# Shaping a helical minibinder against a Bacillales peptidase-domain protein

The binder covered a mostly helical surface of a Bacillales peptidase S24/S26A/S26B/S26C domain-containing protein, where hydrophobic patches lie beside acidic side chains.

Target: MNYAKLVDEYIKKSGLSLAAIAEKLHQEKGIKIDRSYISKLRNNPKYPATDEINRALAEVTGGDPEKLVMAAYIERAPNEVKTSLKKVAVYENFLKYILVNKPLKIEVDDEDMSEEERREAVDYVNSPEFLATLDDEELDNFLNDIVDDMYYNDKDTYNNLIGSLENNDQTIQESISSYRVNSMLKIPVLGQIAAGQPLDRIEYNEGYTLVDPSLLKGKEGFALKVKGDSMTGDRIHEGDLVIVSVQNEVHPHEIAVVSVNGEKATLKRVKRQNDVVMLLPSNPSYEAQLVPADQVEIIGKVVEVKFWPA

Starting binder, 73 residues: MEKNKTPEEKEKEKLEDFKEQIIAQGLLYRIIKLGIVDEKEIKRLLRFAEKFPEVALIMKFLFPNYEKLAKEL

Modelled complex:
Amino acid sequence: MNYAKLVDEYIKKSGLSLAAIAEKLHQEKGIKIDRSYISKLRNNPKYPATDEINRALAEVTGGDPEKLVMAAYIERAPNEVKTSLKKVAVYENFLKYILVNKPLKIEVDDEDMSEEERREAVDYVNSPEFLATLDDEELDNFLNDIVDDMYYNDKDTYNNLIGSLENNDQTIQESISSYRVNSMLKIPVLGQIAAGQPLDRIEYNEGYTLVDPSLLKGKEGFALKVKGDSMTGDRIHEGDLVIVSVQNEVHPHEIAVVSVNGEKATLKRVKRQNDVVMLLPSNPSYEAQLVPADQVEIIGKVVEVKFWPA
Amino acid sequence: MEKNKTPEEKEKEKLEDFKEQIIAQGLLYRIIKLGIVDEKEIKRLLRFAEKFPEVALIMKFLFPNYEKLAKEL
């Protein structure tokens, strides 16, 4: 992603004039730069701004500070590194191929799923953000299978992508960026939740946090403060925030928010065998629970964990 | 039956190299675009850097302590 384009994107999405941005930088961050300097940053600058200025600029425009700092770092790269970074564009071109030509097939056997819900699920599974959730073996298998399918069933695209590896077409990177959702969704932070609790009627609110909306796939979301230590094997500790997509089903490898017998929800992995559900903590100090399936309610799945390592 | 590599064997090697390149680029994408930094993925990228010089250049740029990082992982 080009630094100047990202600066321009943040300025445009802020809805602020350059003068207003310069004033906010001065008043809120103590940074004295004028609108002429800001204008030059988006118009192919000789040098990107410093990390301090870029973080502040992103913050006052509602952008992502660390993303802008990374873009500036990449822009400062020596030419041979920039040439090598263009070769990373083959992966972005491959993602475009997946999203347009080889969408993952989702089993549509759930007759209770609306057409909109089906469409949203297909869109998510075919997003670059979904690929980032795969572990090493899942990612390898997924990518290898699609490359094989492309090679045998769409040889022209395969040959074009290999050619792109040697040429590094920059248009490919822009295509991936246009697919990404650029706005963050603001969701409430809860201390606890029970099954059936309406999210829009919670009187206590411990604030808000941000989530990439693509992680929720159009579903409702909330953040939950973790209590207890049953999931420390997944590096989820008391006081961390988990981002939860409201849904009633999860895959066995996913971390679910579950209620047993209407009690306050906990975090577990869920394996269902007929009329019995196994609730699996990741902390070795805890044992798996076997409960009747009719006593378990899935409130949602964890799609992101936010923690503060220090 | 084959006294050297057939056109089919060369093509299969090219396919396997492309798969490895896609995986390596996917791991780099996670660091560069998504900000995901994972010790296991960095270790995999260090092994890919032995085969792909462009991966090595990017890794050295992203991690100025590259040699120390490689020794520790």
């Amino acid at each position: 992603m080009n630094y100047a384009k990202l600066v321009d994107e943040y300025i445009k999405k802020s809805g602020l004039s350059l003068a207003a941005i310069a004033e906010k930088l001065h008043q809120e961050k103590g940074i004295k730069i004028d609108r002429s300097y800001i204008s030059k940053l988006r118009n192919n600058p000789k040098y990107p701004a410093t990390d301090e200025i870029n973080r502040a600029l992103a913050e006052v425009t509602g952008g992502d500070p660390e993303k802008l700092v990374m873009a500036a770092y990449i822009e400062r790269a020596p030419n041979e590194v920039k040439t090598s970074l263009k070769k990373v564009a083959v992966y972005e071109n491959f993602l475009k191929y997946i999203l347009v030509n080889k969408p993952l097939k989702i089993e549509v056997d759930d007759e209770d799923m609306s057409e909109e819900e089906r469409r949203e699920a297909v869109d998510y599974v075919n997003s670059p953000e979904f690929l980032a959730t795969l572990d090493d073996e899942e990612l390898d298998n997924f990518l290898n299978d699609i490359v094989d399918d492309m090679y045998y069933n769409d040889k022209d695209t395969y040959n074009n992508l290999i050619g792109s590896l040697e040429n590094n077409d920059q248009t490919i990177q822009e295509s991936i960026s246009s697919y990404r959702v650029n706005s963050m969704l603001k969701i409430p932070v809860l201390g606890q939740i029970a099954a059936g609790q309406p999210l829009d009627r919670i009187e206590y609110n411990e604030g808000y946090t941000l989530v990439d909306p693509s992680l929720l796939k159009g579903k409702e979301g909330f953040a939950l403060k973790v209590k207890g230590d049953s999931m420390t094997g997944d590096r989820i500790h008391e006081g961390d925030l988990v981002i939860v997509s409201v849904q009633n089903e999860v895959h066995p490898h996913e971390i679910a928010v579950v209620s047993v017998n209407g009690e306050k929800a906990t975090l577990k992995r869920v394996k269902r065998q007929n009329d019995v559900v196994m609730l699996l903590p990741s902390n070795p100090s805890y044992e798996a629970q076997l409960v009747p399936a009719d006593q378990v309610e899935i409130i949602g799945k964890v799609v992101e964990v936010k923690f503060w390592p220090a | 039956m084959e006294k050297n590599k057939t056109p089919e064997e060369k093509e299969k090697e090219k396919l396997e190299d492309f798969k490895e390149q896609i995986i390596a680029q996917g791991l780099l994408y996670r660091i560069i675009k998504l900000g995901i930094v994972d010790e296991k993925e960095i270790k995999r990228l260090l092994r890919f850097a032995e085969k792909f010089p462009e991966v090595a250049l990017i890794m050295k740029f992203l991690f100025p302590n590259y040699e120390k990082l490689a020794k520790e992982l």

All structures and effects on binding here were computed, not measured. Each round mutated the best design so far and was judged against it.

## Helix 1 and the surface around target Val88

Round 1 put asparagine in place of Ile23, which lay against target Asp140, and tyrosine in place of Lys33, which paired with target Glu92. Predicted binding stayed about flat. Asn23 made only glancing contact and Tyr33 traded the salt bridge for target Val88. Neither was kept.

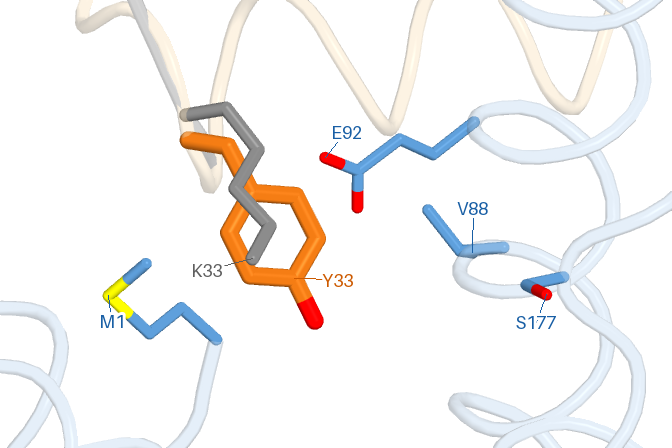
Tyrosine in place of Lys33, with the old side chain gray, the new one orange, and target residues including Val88 and Glu92 blue. Throughout, dashed lines are the polar contacts of just the one model drawn; the discussion ignores those that don't recur across predictions.

Round 2 tried isoleucine in place of Leu28, next to target Val88, and arginine in place of Lys33, the partner of target Glu92. The variant was predicted to be about as good a binder and was set aside. Both contacts survived, as fits such conservative swaps.

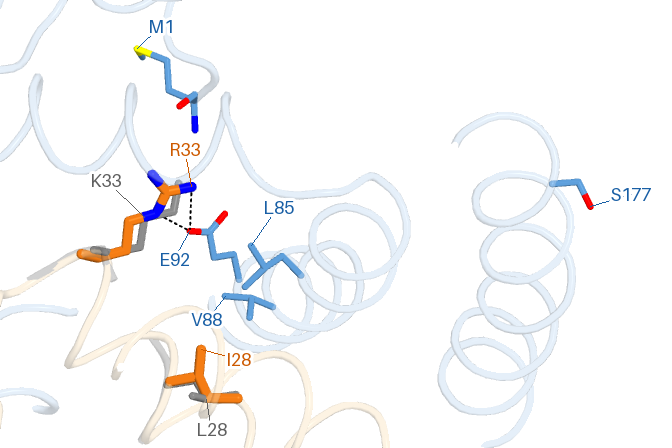
Arginine in place of Lys33 and isoleucine in place of Leu28, near target Val88 and Glu92.

Round 3 placed leucine at Gln25, which touched target Lys87, Val88 and Tyr91, and lysine at Leu57, which touched target Glu80. The modelled complex appeared more stable, and both were carried forward. Leu25 kept those neighbors and added target Leu165, while Lys57 only grazed the surface. Leucine plausibly suited this largely nonpolar patch, though it was not tested alone.

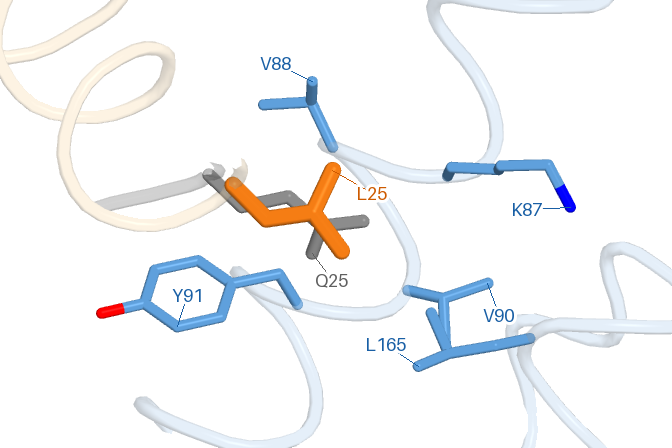
Leucine in place of Gln25, among target Lys87, Val88, Tyr91 and Leu165.

## The patches at target Tyr151 and Ser84

Round 4 put valine in place of Leu15, against target Tyr151 and Tyr158, and threonine in place of Ile58, against target Ser84 and Leu85. Computed binding moved downward. The pose shifted, Val15 lost Tyr158, and Thr58 exchanged its packing for a hydrogen bond to Ser84. Reduced hydrophobic contact was a likely cause, and both were dropped.

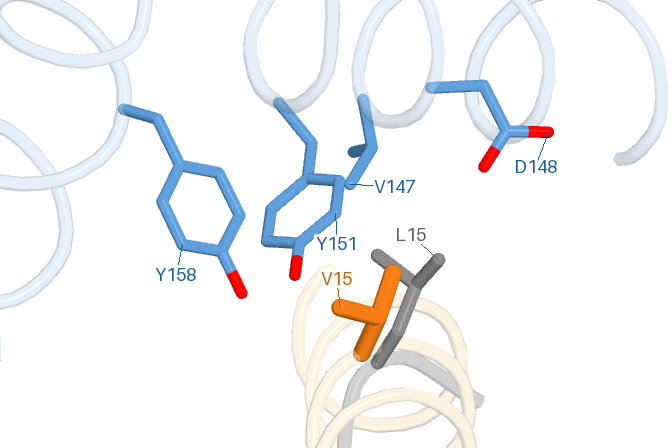
Valine in place of Leu15 near target Tyr151 and Tyr158, with the old binder superimposed on the new pose.

Round 5 tried methionine in place of Lys40, which brushed target Asp136, and proline in place of Glu54, which touched target Lys87 and hydrogen-bonded to Ser84. Predicted affinity was left about as it was, so neither stayed. Pro54 retained both neighbors without the hydrogen bond, suggesting that bond mattered little.

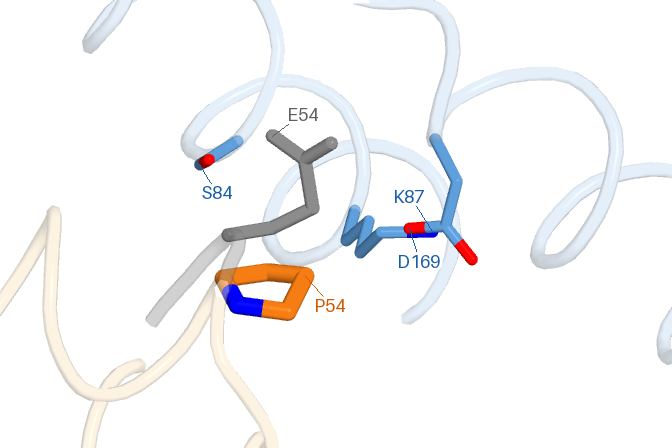
Proline in place of Glu54, beside target Ser84 and Lys87.

Round 6 placed phenylalanine at Leu15, against target Tyr151 and Tyr158, and serine at Lys57, which skimmed target Val81 and Ser84. Modelled binding was better, and both were kept. The larger Phe15 also reached target Val147 and Asp148, and Ser57 hydrogen-bonded to Ser84. Either could have helped, as could new contacts from binder Tyr29 and Arg30.

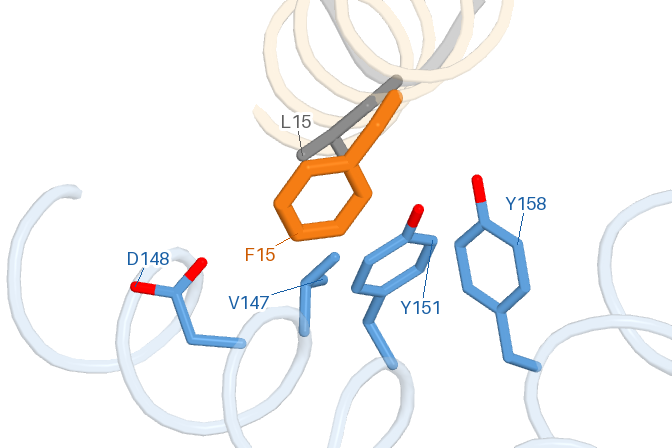
Phenylalanine in place of Leu15, with target Val147, Asp148, Tyr151 and Tyr158.

## Around target Tyr91 and Tyr73

Round 7 put glutamate in place of Gln21, loosely near target Lys87 and Leu165, and alanine in place of Gly26, just touching target Tyr91. Predicted binding went down, and both were discarded. Glu21 paired with Lys87 and Ala26 met Tyr91, while binder Arg30 lost its salt bridge to target Asp136. These contacts did not clearly explain the decline.

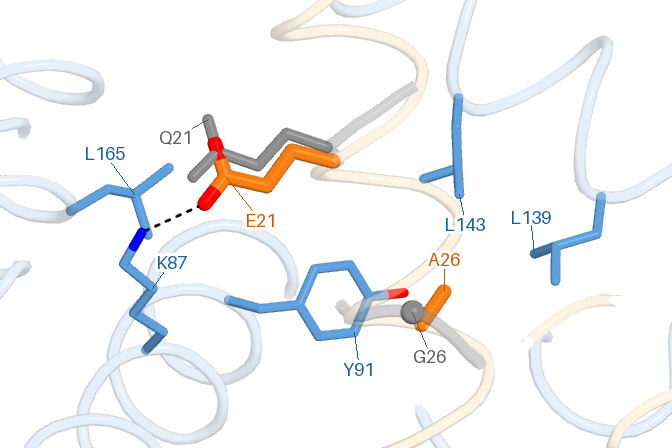
Alanine in place of Gly26 and glutamate in place of Gln21, near target Tyr91 and Lys87.

Round 8 combined valine in place of Gly26, by target Tyr91, with threonine in place of Ile58, on target Ser84 and Leu85. The variant was predicted to be a far worse binder and was dropped. It could not be placed reliably. Valine may have crowded Tyr91, compounding a threonine already seen in a weaker design.

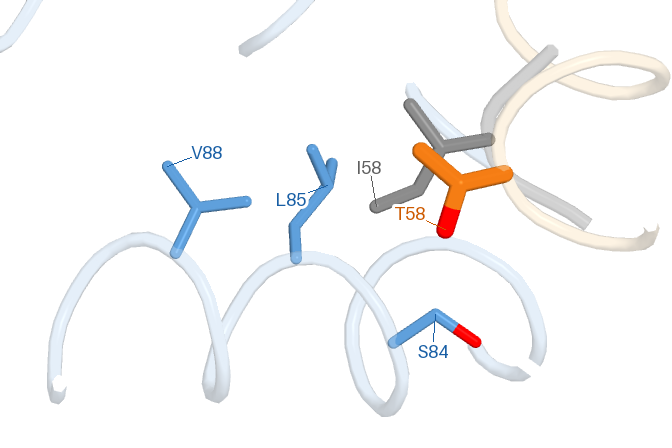
Threonine in place of Ile58 near target Ser84 and Leu85, with the variant superimposed on the earlier pose.

Round 9 paired alanine at Gly26, by target Tyr91, with tyrosine at Phe61, which nestled among target Tyr73, Ile74, Ala77, Pro78 and Val81. The modelled complex appeared about as stable, and neither was kept. Ala26 met Tyr91 and Tyr61 added hydrogen bonds to the target backbone, perhaps offset by binder Tyr29 losing target Glu92 and Pro128.

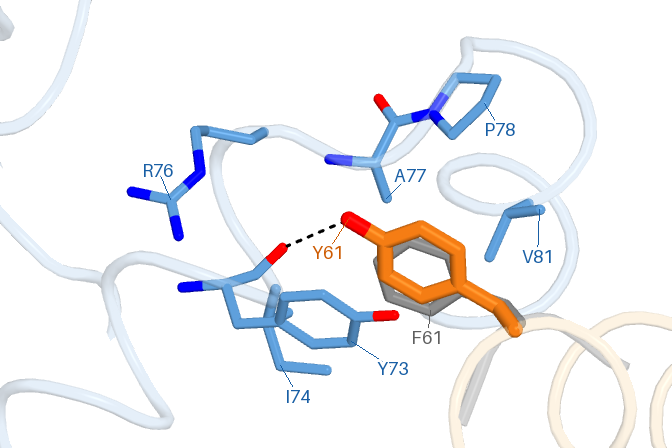
Tyrosine in place of Phe61, among target Tyr73, Ala77, Pro78 and Val81.

## The acidic stretch at target Asp136 and Asp140

Round 10 put tryptophan in place of Lys33, then only brushing target Met1, Lys67 and Glu92, and phenylalanine in place of Glu41, against the like-charged target Asp136. Computed binding moved sharply downward, and both were discarded. Trp33 met Met1 and Phe41 lay on Asp136, but binder Tyr29 lost target Glu92, Pro128 and Ala132. Bulky rings may have fitted these polar surroundings poorly, despite removing a repulsion.

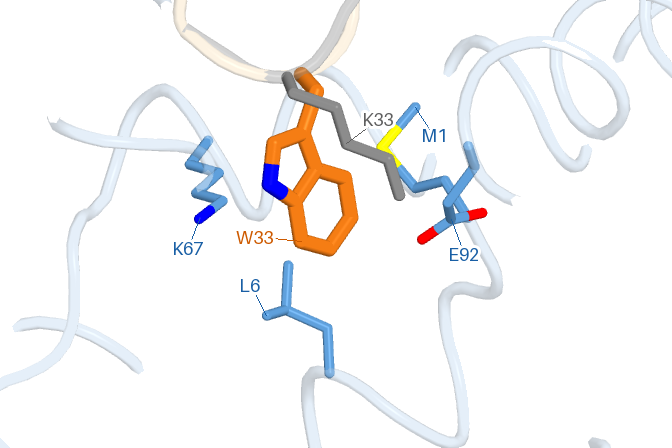
Tryptophan in place of Lys33, near target Met1, Lys67 and Glu92.

Round 11 tried arginine in place of Leu27, at the edge of target Asp136, and methionine in place of Ile58, on target Ser84 and Leu85. Predicted affinity was essentially unchanged, and neither stayed. Arg27 formed salt bridges to target Asp136 and Asp140, and Met58 added target Val81. The cost of stripping water from charges may have cancelled the gain.

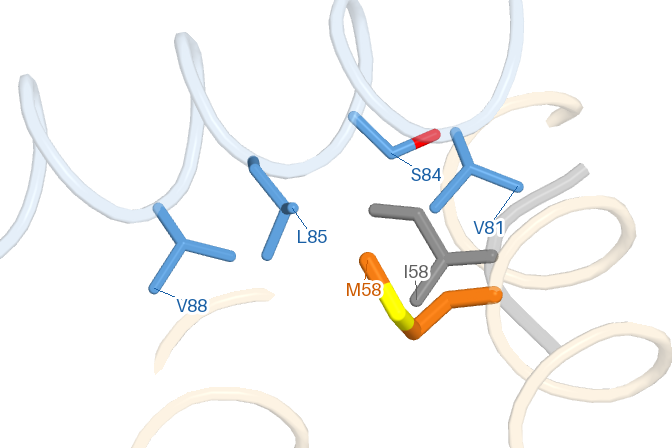
Methionine in place of Ile58, beside target Val81, Ser84 and Leu85.

Round 12 placed threonine at Arg44, which bridged target Asp136 and Asp140, and leucine at Phe61, in the pocket by target Tyr73. Modelled binding was far worse, and both were dropped. No trustworthy arrangement emerged, so the missing charge, the missing ring or both could have been responsible.

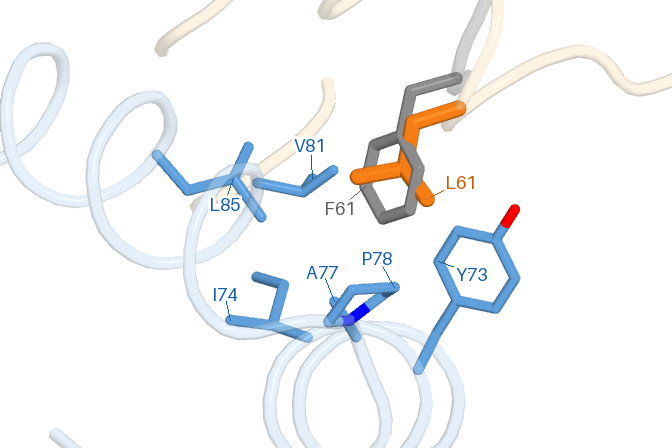
Leucine in place of Phe61, with target Tyr73, Ile74, Ala77 and Val81.

## The hydrophobic patches at target Tyr158 and Val81

Round 13 put leucine in place of Phe18, among target Val147, Tyr158, Leu161, Ile162 and Leu165, and tyrosine in place of Phe61, by target Tyr73 and Val81. Predicted binding went up, and both were carried forward. Leu18 held all those neighbors except Leu165, and Tyr61 added hydrogen bonds to the backbone of target Tyr73 and Ala77. Those bonds may have helped, but they brought no net gain in round 9, so the credit belongs to the pair.

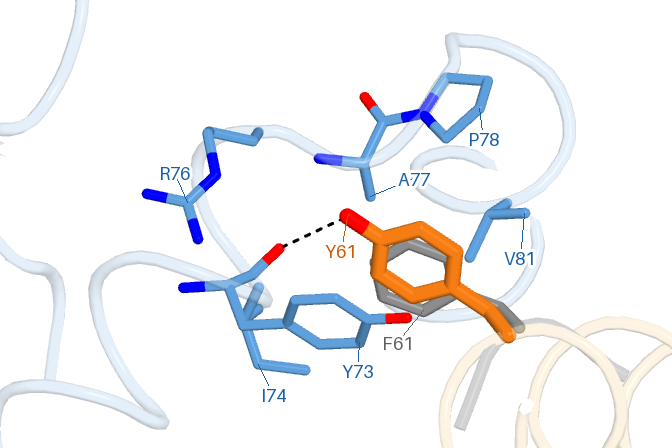
Tyrosine in place of Phe61, beside target Tyr73, Arg76, Ala77 and Pro78.

Round 14 tried lysine in place of Leu18, in the target's Tyr158 cluster, and leucine in place of Ile58, on target Ser84 and Leu85. The variant was predicted to be a much poorer binder and was discarded. Its placement was uncertain. Burying a charge among hydrophobic residues was the likelier problem, though Leu58 was not cleared.

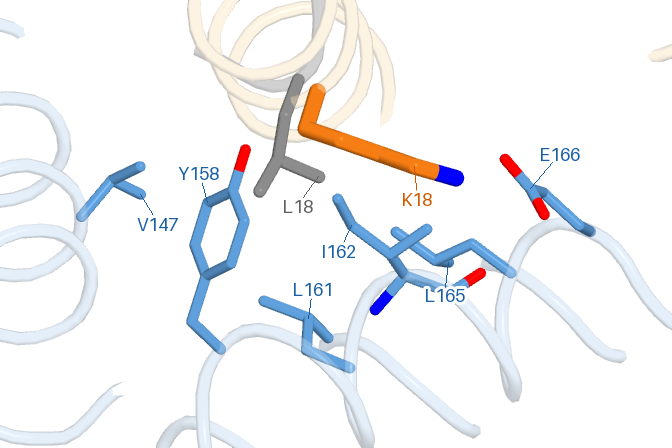
Lysine in place of Leu18 near target Val147, Tyr158 and Leu161, with the variant superimposed on the earlier pose.

## The rim at target Glu92 and Glu129

Round 15 placed arginine at Lys33, now paired with target Glu129, and alanine at Ile58, on target Ser84 and Leu85. The modelled complex appeared far less stable, and neither was kept. Arg33 paired with target Glu92, Ala58 scarcely reached the surface, and binder Ser57 lost its hydrogen bond. Since arginine was tolerated in round 2, the small alanine was the stronger suspect.

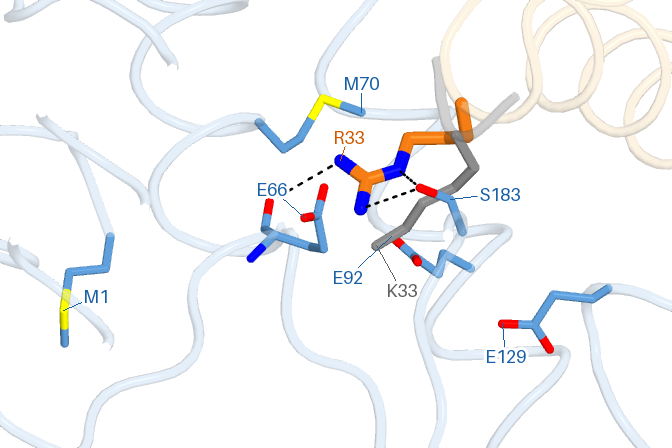
Arginine in place of Lys33, near target Glu92 and Glu129.

Round 16 put isoleucine in place of Glu11, which touched target Tyr151 and paired with Lys155, and phenylalanine in place of Tyr29, which hydrogen-bonded to target Glu92 and Glu129. Predicted affinity weakened greatly, and both were dropped. The pose shifted: Ile11 met target Ile162, Phe29 stayed by the glutamates without bonding, and binder Phe15 left target Tyr151 and Tyr158. Either lost polar anchor may have held helix 1 in register.

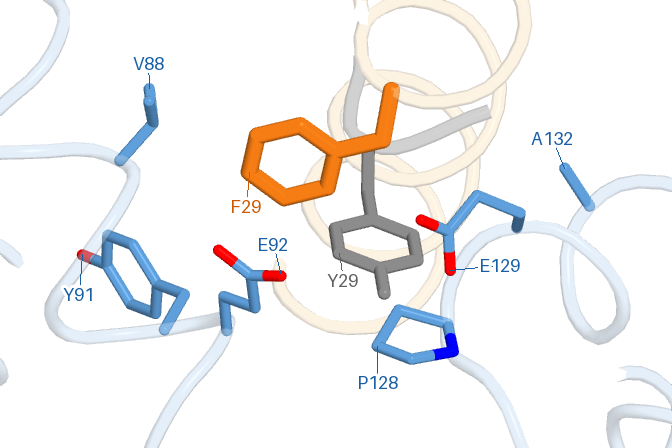
Phenylalanine in place of Tyr29, among target Val88, Tyr91, Glu92 and Glu129.

## The whole interface

The best design came from round 13 and was predicted to bind far better than the start. Its mutations gave it Phe15, Leu18, Leu25, Ser57 and Tyr61.

Final binder: MEKNKTPEEKEKEKFEDLKEQIIALGLLYRIIKLGIVDEKEIKRLLRFAEKFPEVASIMKYLFPNYEKLAKEL

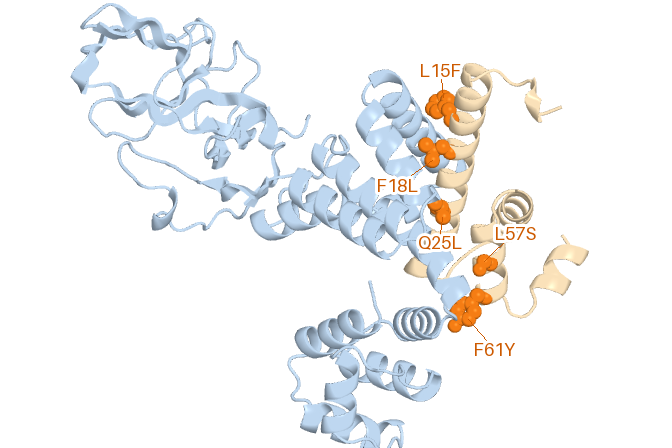
The final complex, with the target pale blue, the binder pale orange, and side chains that differ from the start as orange spheres.

The predictions favor a hydrophobic face on binder helix 1: an aromatic ring at 15 against target Tyr151 and Tyr158, and nonpolar side chains at 18, 22 and 25. On helix 3 they favor serine at 57 beside target Ser84, a substantial hydrophobic residue such as isoleucine or methionine at 58, and a ring at 61, where tyrosine can also bond to the target backbone. Around these, they favor keeping the polar contacts of binder Glu11, Tyr29, Arg30 and Arg44.

They argue against a charge at binder position 18, a small or polar residue at 58, valine at 26, and tryptophan at 33 together with phenylalanine at 41. Extra salt bridges were no guarantee of better predicted binding. Because the mutations came in pairs, each single-position preference remains an inference.